Target, an antitoxin from Campylobacterota (possibly a single domain of it): MQALNYTTARNSLKSIIDEVCDNNEEVIVTTKNDKSVVIMSLDEYNRTHAQLKRELKEAKEQIERGEYLGIDEAFDRVIAKYAD

Starting design, a 68-residue minibinder: SLSREEIPRIKRELRRELLRAARGVMGSEEEAEEFVAQVMIRYAQKDPDPYELIFNLRLVIEILKEEA

Predicted complex (target, then binder):
């Protein structure tokens, strides 16, 4: 995934559209006001959205069955993975 | 571009926003906290790129708002 500022993205919009649609790449555009957007192909967006929805449903069902960890324990595992 | 100092702050803000959205879907605070934990674990294991992690978390938040 690539990040660009507004001026660069504006000057390269056609290239960005070609890249995201042809290569399934996402491009982040940031502004100086901490606003950001993601540019991605519509097909990839629909596919990603459907996949995440299924995964979230699975996670919800696991929790409803009592198969879960506390939020602090889960964060400790994530932090431990990225701590050196 | 994101600095190494901004990434932890953005993660905290997204986690808080994610928890708020999960409360709208889950039956209890404890269930919402566990749901958020599972989402965080899944995306940290799946995608170590900070930009992709932030993108996926924002997309999850939007999906939860749709479901609420």
């Amino acid at each position: 995934m690539q990040a660009l500022n507004y001026t660069t993205a504006r000057n390269s919009l056609k290239s960005i559209i070609d890249e995201v649609c042809d290569n399934n790449e996402e491009v982040i555009v940031t502004t100086k006001n901490d606003k950001s957007v993601v540019i991605m192909s519509l097909d990839e967006y629909n596919r990603t959205h459907a996949q995440l929805k299924r995964e979230l449903k699975e996670a919800k069902e696991q929790i409803e069955r009592g198969e879960y960890l506390g939020i602090d324990e889960a964060f400790d595992r994530v932090i431990a993975k990225y701590a050196d | 571009s994101l600095s190494r100092e901004e990434i932890p702050r953005i993660k905290r803000e997204l986690r808080r926003e994610l928890l708020r959205a999960a409360r709208g879907v889950m039956g209890s605070e404890e269930e919402a906290e566990e749901f958020v934990a599972q989402v965080m674990i899944r995306y940290a294991q799946k995608d170590p790129d900070p930009y992709e992690l932030i993108f996926n978390l924002r997309l999850v938040i939007e999906i939860l708002k749709e479901e609420a």

The site is mostly helical. The binder's second helix lies along target residues from L52 to V78, including L56, I63, Y68 and I71. Its third helix covers the target's T48 to L56 and reaches M1, I28, V38 and M40, while its first touches target F75.

All structures and binding outcomes here are computed, not measured. Each variant carries mutations in the binder and is compared with its parent, the best design so far.

What effect does F55→D have on binding?

Prediction: Unfavourable; binding suffers. Binder F55 rests against the target's M1, V38 and M40. The variant cannot be placed reliably, but a short, charged aspartate is probably a poor partner for this nonpolar patch.

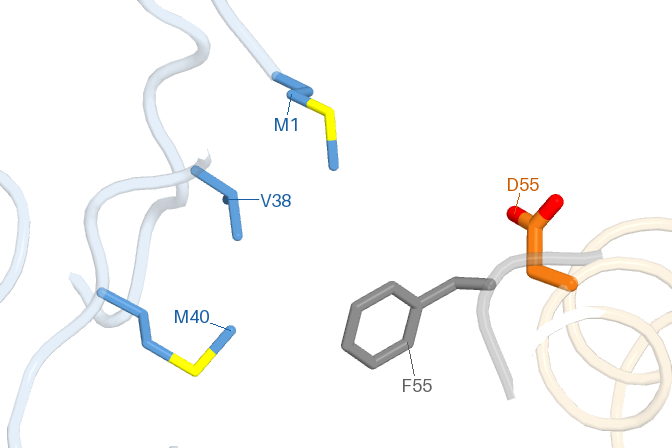
F55→D, with the old side chain in gray, the new one in orange and target M1, V38 and M40 in blue. In every panel, a dashed line is a polar contact in that particular model; the discussion ignores those that don't recur across predictions.

Which binds more tightly, the parent or a variant with R15→M and M26→I?

Prediction: The parent does. Its R15 lies against target F75, and its loop residue M26 against target K60 and I63. The variant's binding mode is uncertain, and the loss cannot be assigned to either mutation.

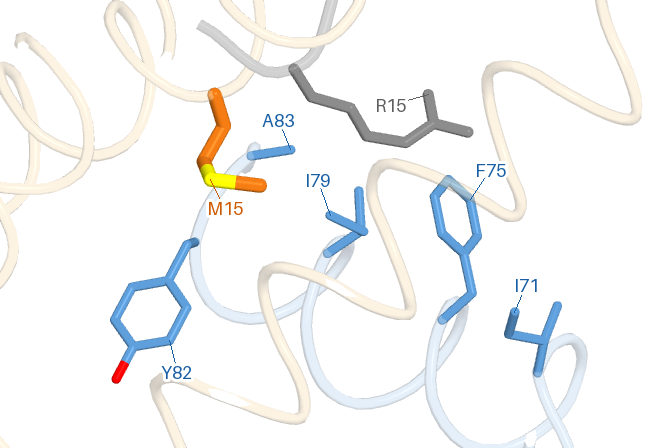
R15→M with target I71, F75, I79, Y82 and A83.

Is E52→F together with I63→P likely to harm binding?

Prediction: Yes, likely very harmful. Binder E52 only grazes target M1, whereas binder I63 sits among target H49, L52, K53 and L56. No dependable model of the complex emerges. Proline may distort the third helix, since it cannot donate a backbone hydrogen bond, though the phenylalanine could also contribute.

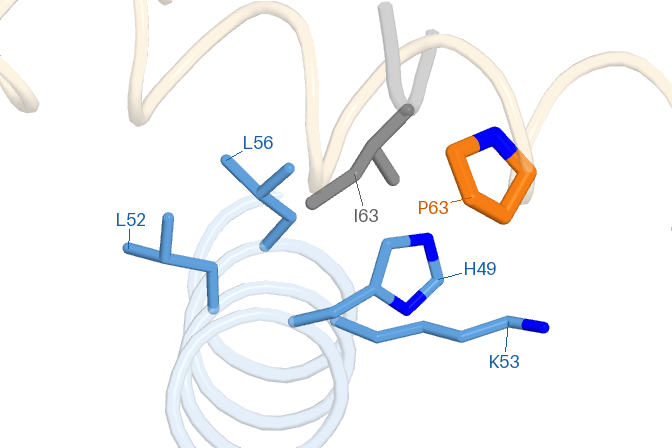
I63→P laid onto the parent's pose, with target H49, L52, K53 and L56.

Does M26→L damage the interface?

Prediction: Yes, binding likely suffers greatly. Leucine stays hydrophobic but is branched, and may fit less readily where the flexible methionine meets target K60 and I63. With the variant's position unresolved, the contacts do not explain so large a loss.

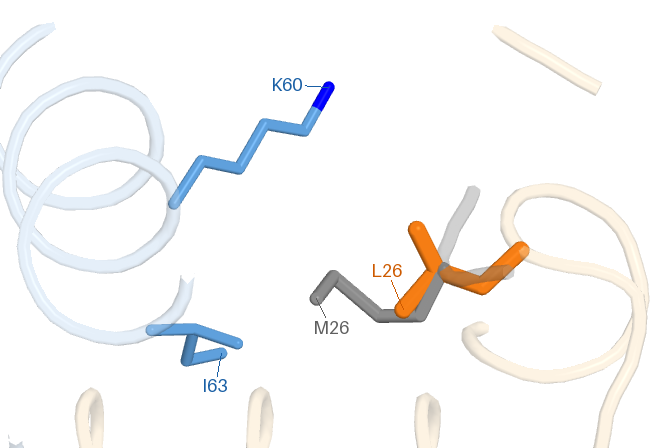
M26→L beside target K60 and I63.

How does E66→R affect binding?

Prediction: Unfavourably; binding weakens. Binder E66 forms a hydrogen bond with target H49. Arginine is longer, oppositely charged and a donor rather than an acceptor, so it plausibly breaks that pairing, although its own contacts are uncertain.

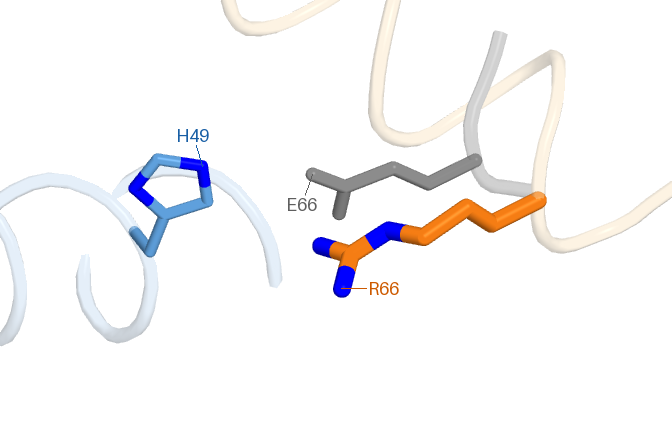
E66→R beside target H49.

Compare the F55→R variant with the parent: which holds the target more tightly?

Prediction: The parent. The ring that covers target M1, V38 and M40 gives way to a positive side chain, and no clear binding mode results. Since both charges do poorly here, the likely problem is lost nonpolar packing.

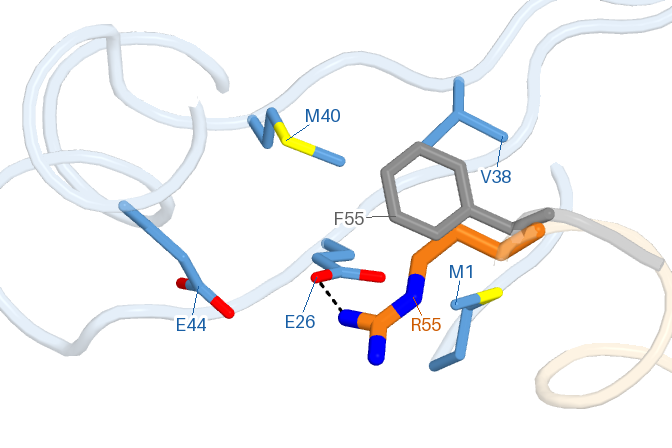
F55→R with target M1, E26, V38, M40 and E44.

Are M26→Y and F55→I likely to be harmful in combination?

Prediction: Yes, likely harmful. Tyrosine adds bulk where methionine meets target K60 and I63, and isoleucine offers less reach toward target M1, V38 and M40. Either could be responsible, and the model is too uncertain to show new contacts.

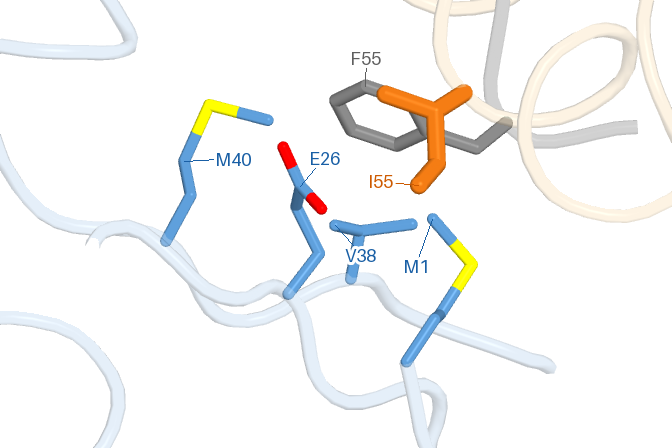
F55→I with target M1, E26, V38 and M40.

Can you tell me whether F55→Y damages the interface?

Prediction: Yes, binding likely suffers badly. Only a hydroxyl is added to the ring facing target M1, V38 and M40, yet the variant cannot be positioned with confidence. The patch may have neither room nor a hydrogen-bond partner for it.

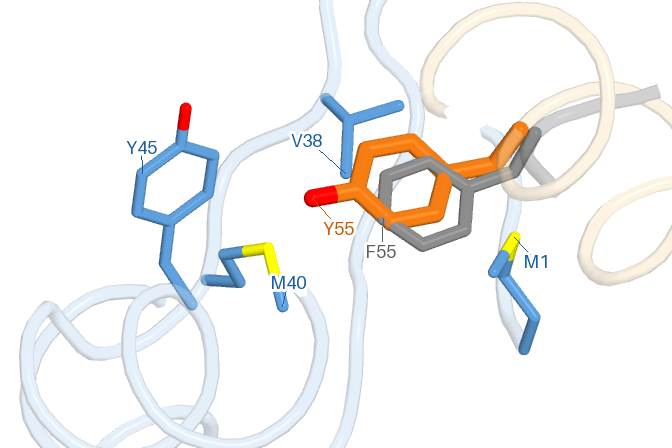
F55→Y laid onto the parent's pose, with target M1, V38, M40 and Y45.

What is the effect of Y43→L with P48→M?

Prediction: Favourable; binding improves. Binder L43 keeps the tyrosine's contact with target L52 but gives up its hydrogen bond to target E55. Where P48 only brushes target Y82, M48 bonds to it through the backbone.

The binder's first helix also engages more fully: I7 meets target I79, and K11 and R15 form salt bridges with target D76 and D72, respectively. Binder M26 leaves target K60 and I63, and binder E31 also leaves that isoleucine. The binder seems to settle differently, though this variant alone cannot show which mutation is responsible. Both are carried forward.

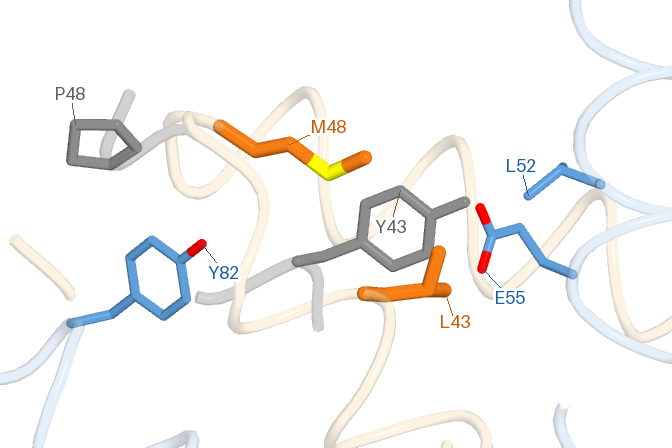
Y43→L and P48→M with target L52, E55 and Y82.

Which binds more tightly, the I63→Y variant or this parent?

Prediction: The parent does. Its I63 touches target H49, L52, K53 and L56, while tyrosine keeps only K53 and L56. Binder N56 also loses target L52, and binder L59 loses target Y45 and T48. The large ring probably props the third helix away from the surface.

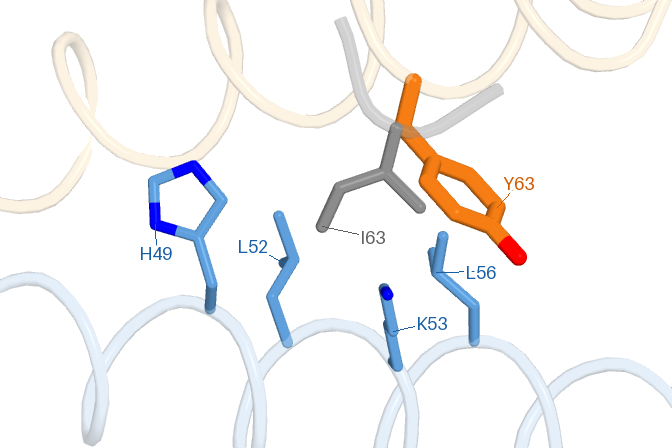
I63→Y among target H49, L52, K53 and L56.

Is M48→P likely to hurt binding?

Prediction: No, likely beneficial. Proline keeps the backbone hydrogen bond to target Y82 and also nestles against it, perhaps helped by a stiffer loop. Binder V36 gains contact with target F75, binder L43 meets target E55, and binder D47 forms a salt bridge with target K81.

This variant becomes the parent. It differs from the start only by Y43→L, so that mutation is favourable on its own, possibly because the smaller side chain lets the helices seat more closely.

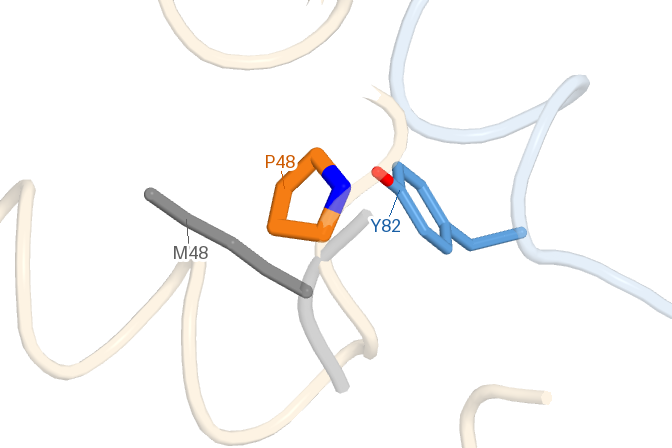
M48→P beside target Y82.

Would R15→Y with Y51→L damage the interface?

Prediction: Yes, binding likely suffers severely. Binder R15 lies across target I71 and F75 and pairs with target D72, whereas tyrosine touches target I79 instead. Binder L51 retains the contact with target I28. The whole binder shifts, bringing M26 and E31 back to target I63 while S1 and L2 release target D84 and Y82. The lost salt bridge may matter, but the mutations are not tested separately.

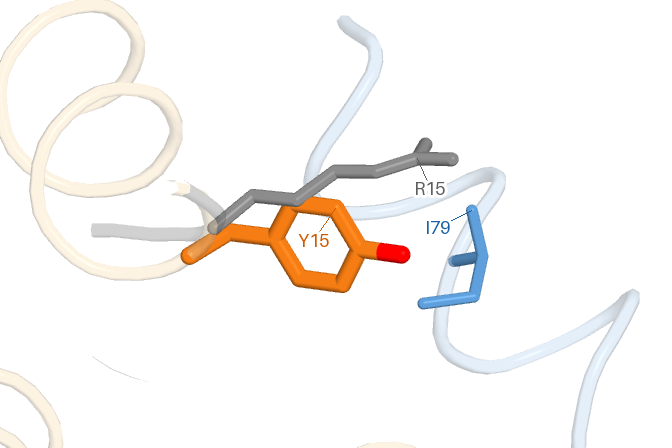
R15→Y with target I79, the parent laid onto the variant's pose.

How would you characterise the effect of A37→T with D47→Y?

Prediction: Strongly unfavourable; binding falls sharply. Binder A37 fits against target I71, and binder D47 pairs with target K81. Neither replacement keeps a stable contact, and the binder again shifts, with S1 and L2 leaving the target. Crowding by the branched threonine, the missing charge, or both could be the cause.

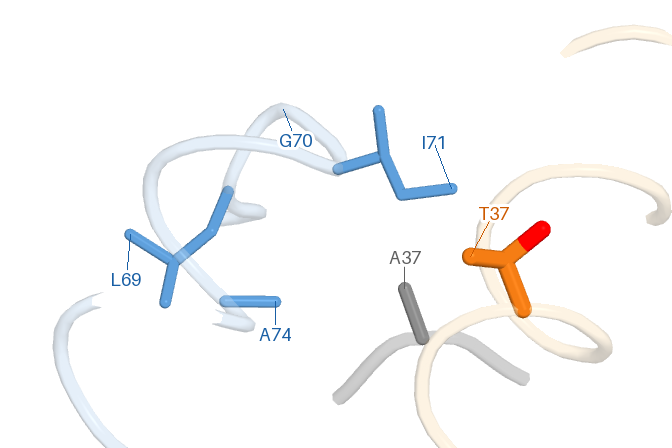
A37→T with target L69, G70, I71 and A74.

Between the E34→K variant and the parent, which binds more tightly?

Prediction: The E34→K variant. Lysine lies against target I63 and Y68, as glutamate does, so the contact changes are among its neighbours. Binder Q38 gains hydrogen bonds to the backbone of target E67 and L69, plus contact with target Y68. In exchange, target Q62 loses its packing with Q38 and its hydrogen bond to binder R42. A positive charge may be more comfortable near target E67, though no salt bridge appears. The mutation is carried forward.

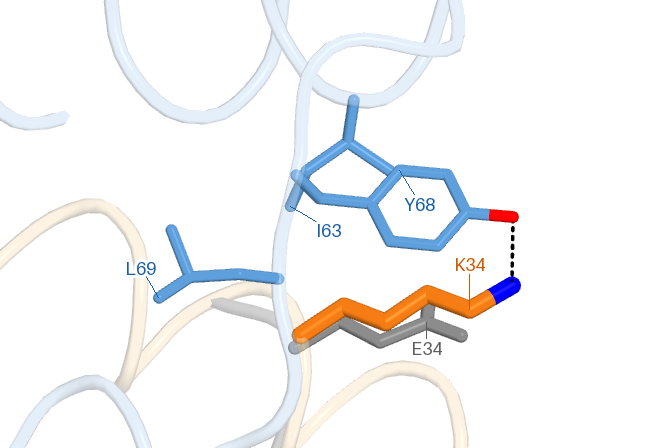
E34→K with target I63, Y68 and L69.

Is R15→W likely to be harmful?

Prediction: Yes, likely harmful. Tryptophan still covers target I71 and F75 but cannot form the salt bridge to target D72. Binder S1 and L2 lose target D84 and Y82, and added contacts from binder R42 to target Q62 and binder A44 to target K81 do not compensate. Arginine seems to suit this spot by supplying both a nonpolar stem and a charged tip.

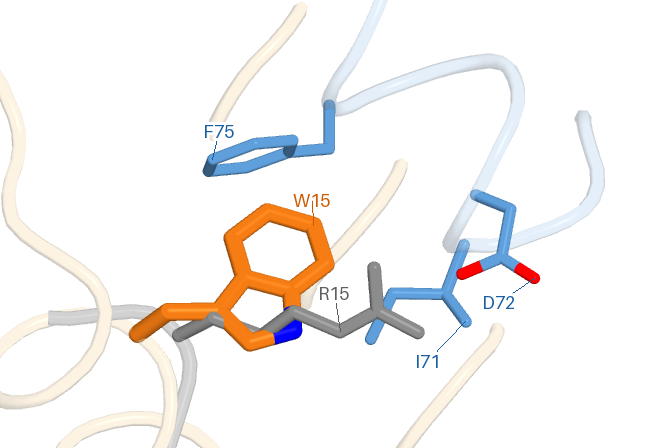
R15→W with target I71, D72 and F75.

Could you say whether Q38→T damages the interface?

Prediction: No, binding likely holds. Threonine touches target A59, Q62 and I63 but lacks the glutamine's hydrogen bonds and its contact with target Y68. Binder R42 now bonds to target Q62 and binder I10 reaches target F75, which may offset the loss. The parent keeps Q38.

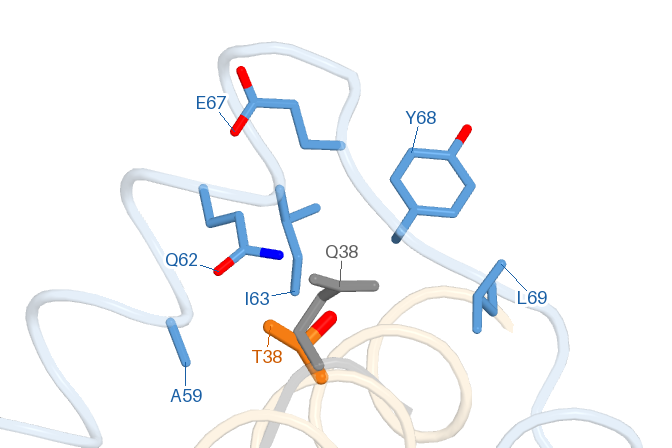
Q38→T with target A59, Q62, I63, E67, Y68 and L69.

What does V39→I do to binding?

Prediction: Neutral; binding is essentially unaltered. Both side chains rest on target L56, and only the contact between binder S1 and target D84 disappears. The extra carbon seems to fit without adding anything, so V39 stays.

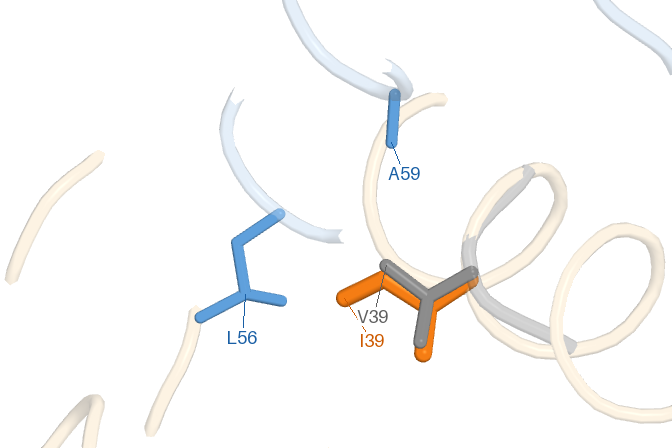
V39→I beside target L56 and A59.

Compare the A37→K variant with the parent: which binds more tightly?

Prediction: The parent, by a wide margin. Alanine sits against target I71, whereas lysine only skims target L69. Binder K11, Q38 and I41 pick up contacts with target F75, Q62 and I71, respectively, but binder S1 and L2 come away from target D84 and Y82. As threonine also loses the I71 contact, this position probably needs a very small side chain.

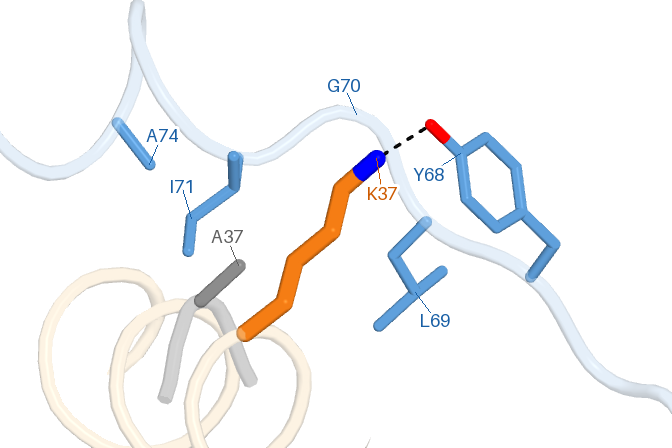
A37→K with target Y68, L69, G70, I71 and A74.

The best design overall carries E34→K and Y43→L. It is predicted to bind far better than the start, with a confidently modelled interface.

Final design: SLSREEIPRIKRELRRELLRAARGVMGSEEEAEKFVAQVMIRLAQKDPDPYELIFNLRLVIEILKEEA

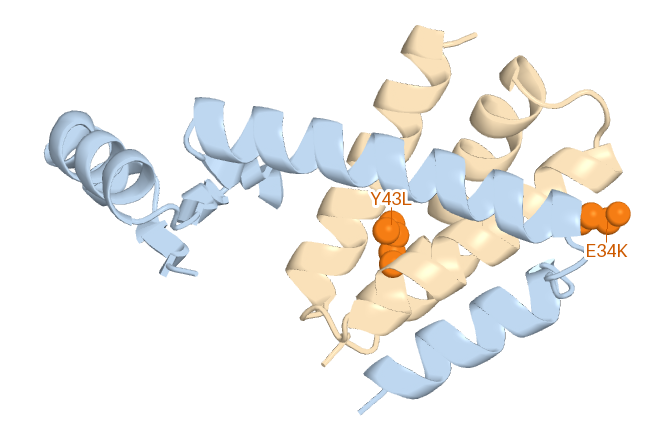
The final complex, with the target in pale blue, the binder in pale orange and the side chains from E34→K and Y43→L as orange spheres.

What does this target want from a binder?

The predictions favour close nonpolar packing along its helices. Binder F35, V39, L43, L59, V60 and I63 cover the target surface around L52 and L56, while binder V36, A37, M40 and I41 meet the stretch from target I71 to V78. Size matters: leucine is preferred to tyrosine at binder position 43, isoleucine to tyrosine at 63, and alanine to the larger residues tried at 37. Phenylalanine does best at 55, facing target V38 and M40.

Around this core, the models favour lysine at binder position 34 and salt bridges from binder K11, R15 and D47 to target D76, D72 and K81. Binder P48 and L2 hold target Y82, and several poorer variants lose the L2 contact. Methionine is the safest choice at 26, although it makes no contact in the final complex. Position 38 accepts glutamine or threonine, and 39 valine or isoleucine.

The predictions argue against a charge or hydroxyl at binder position 55, extra bulk at 37 or 63, an aromatic ring in place of R15 and, less certainly, a proline at 63.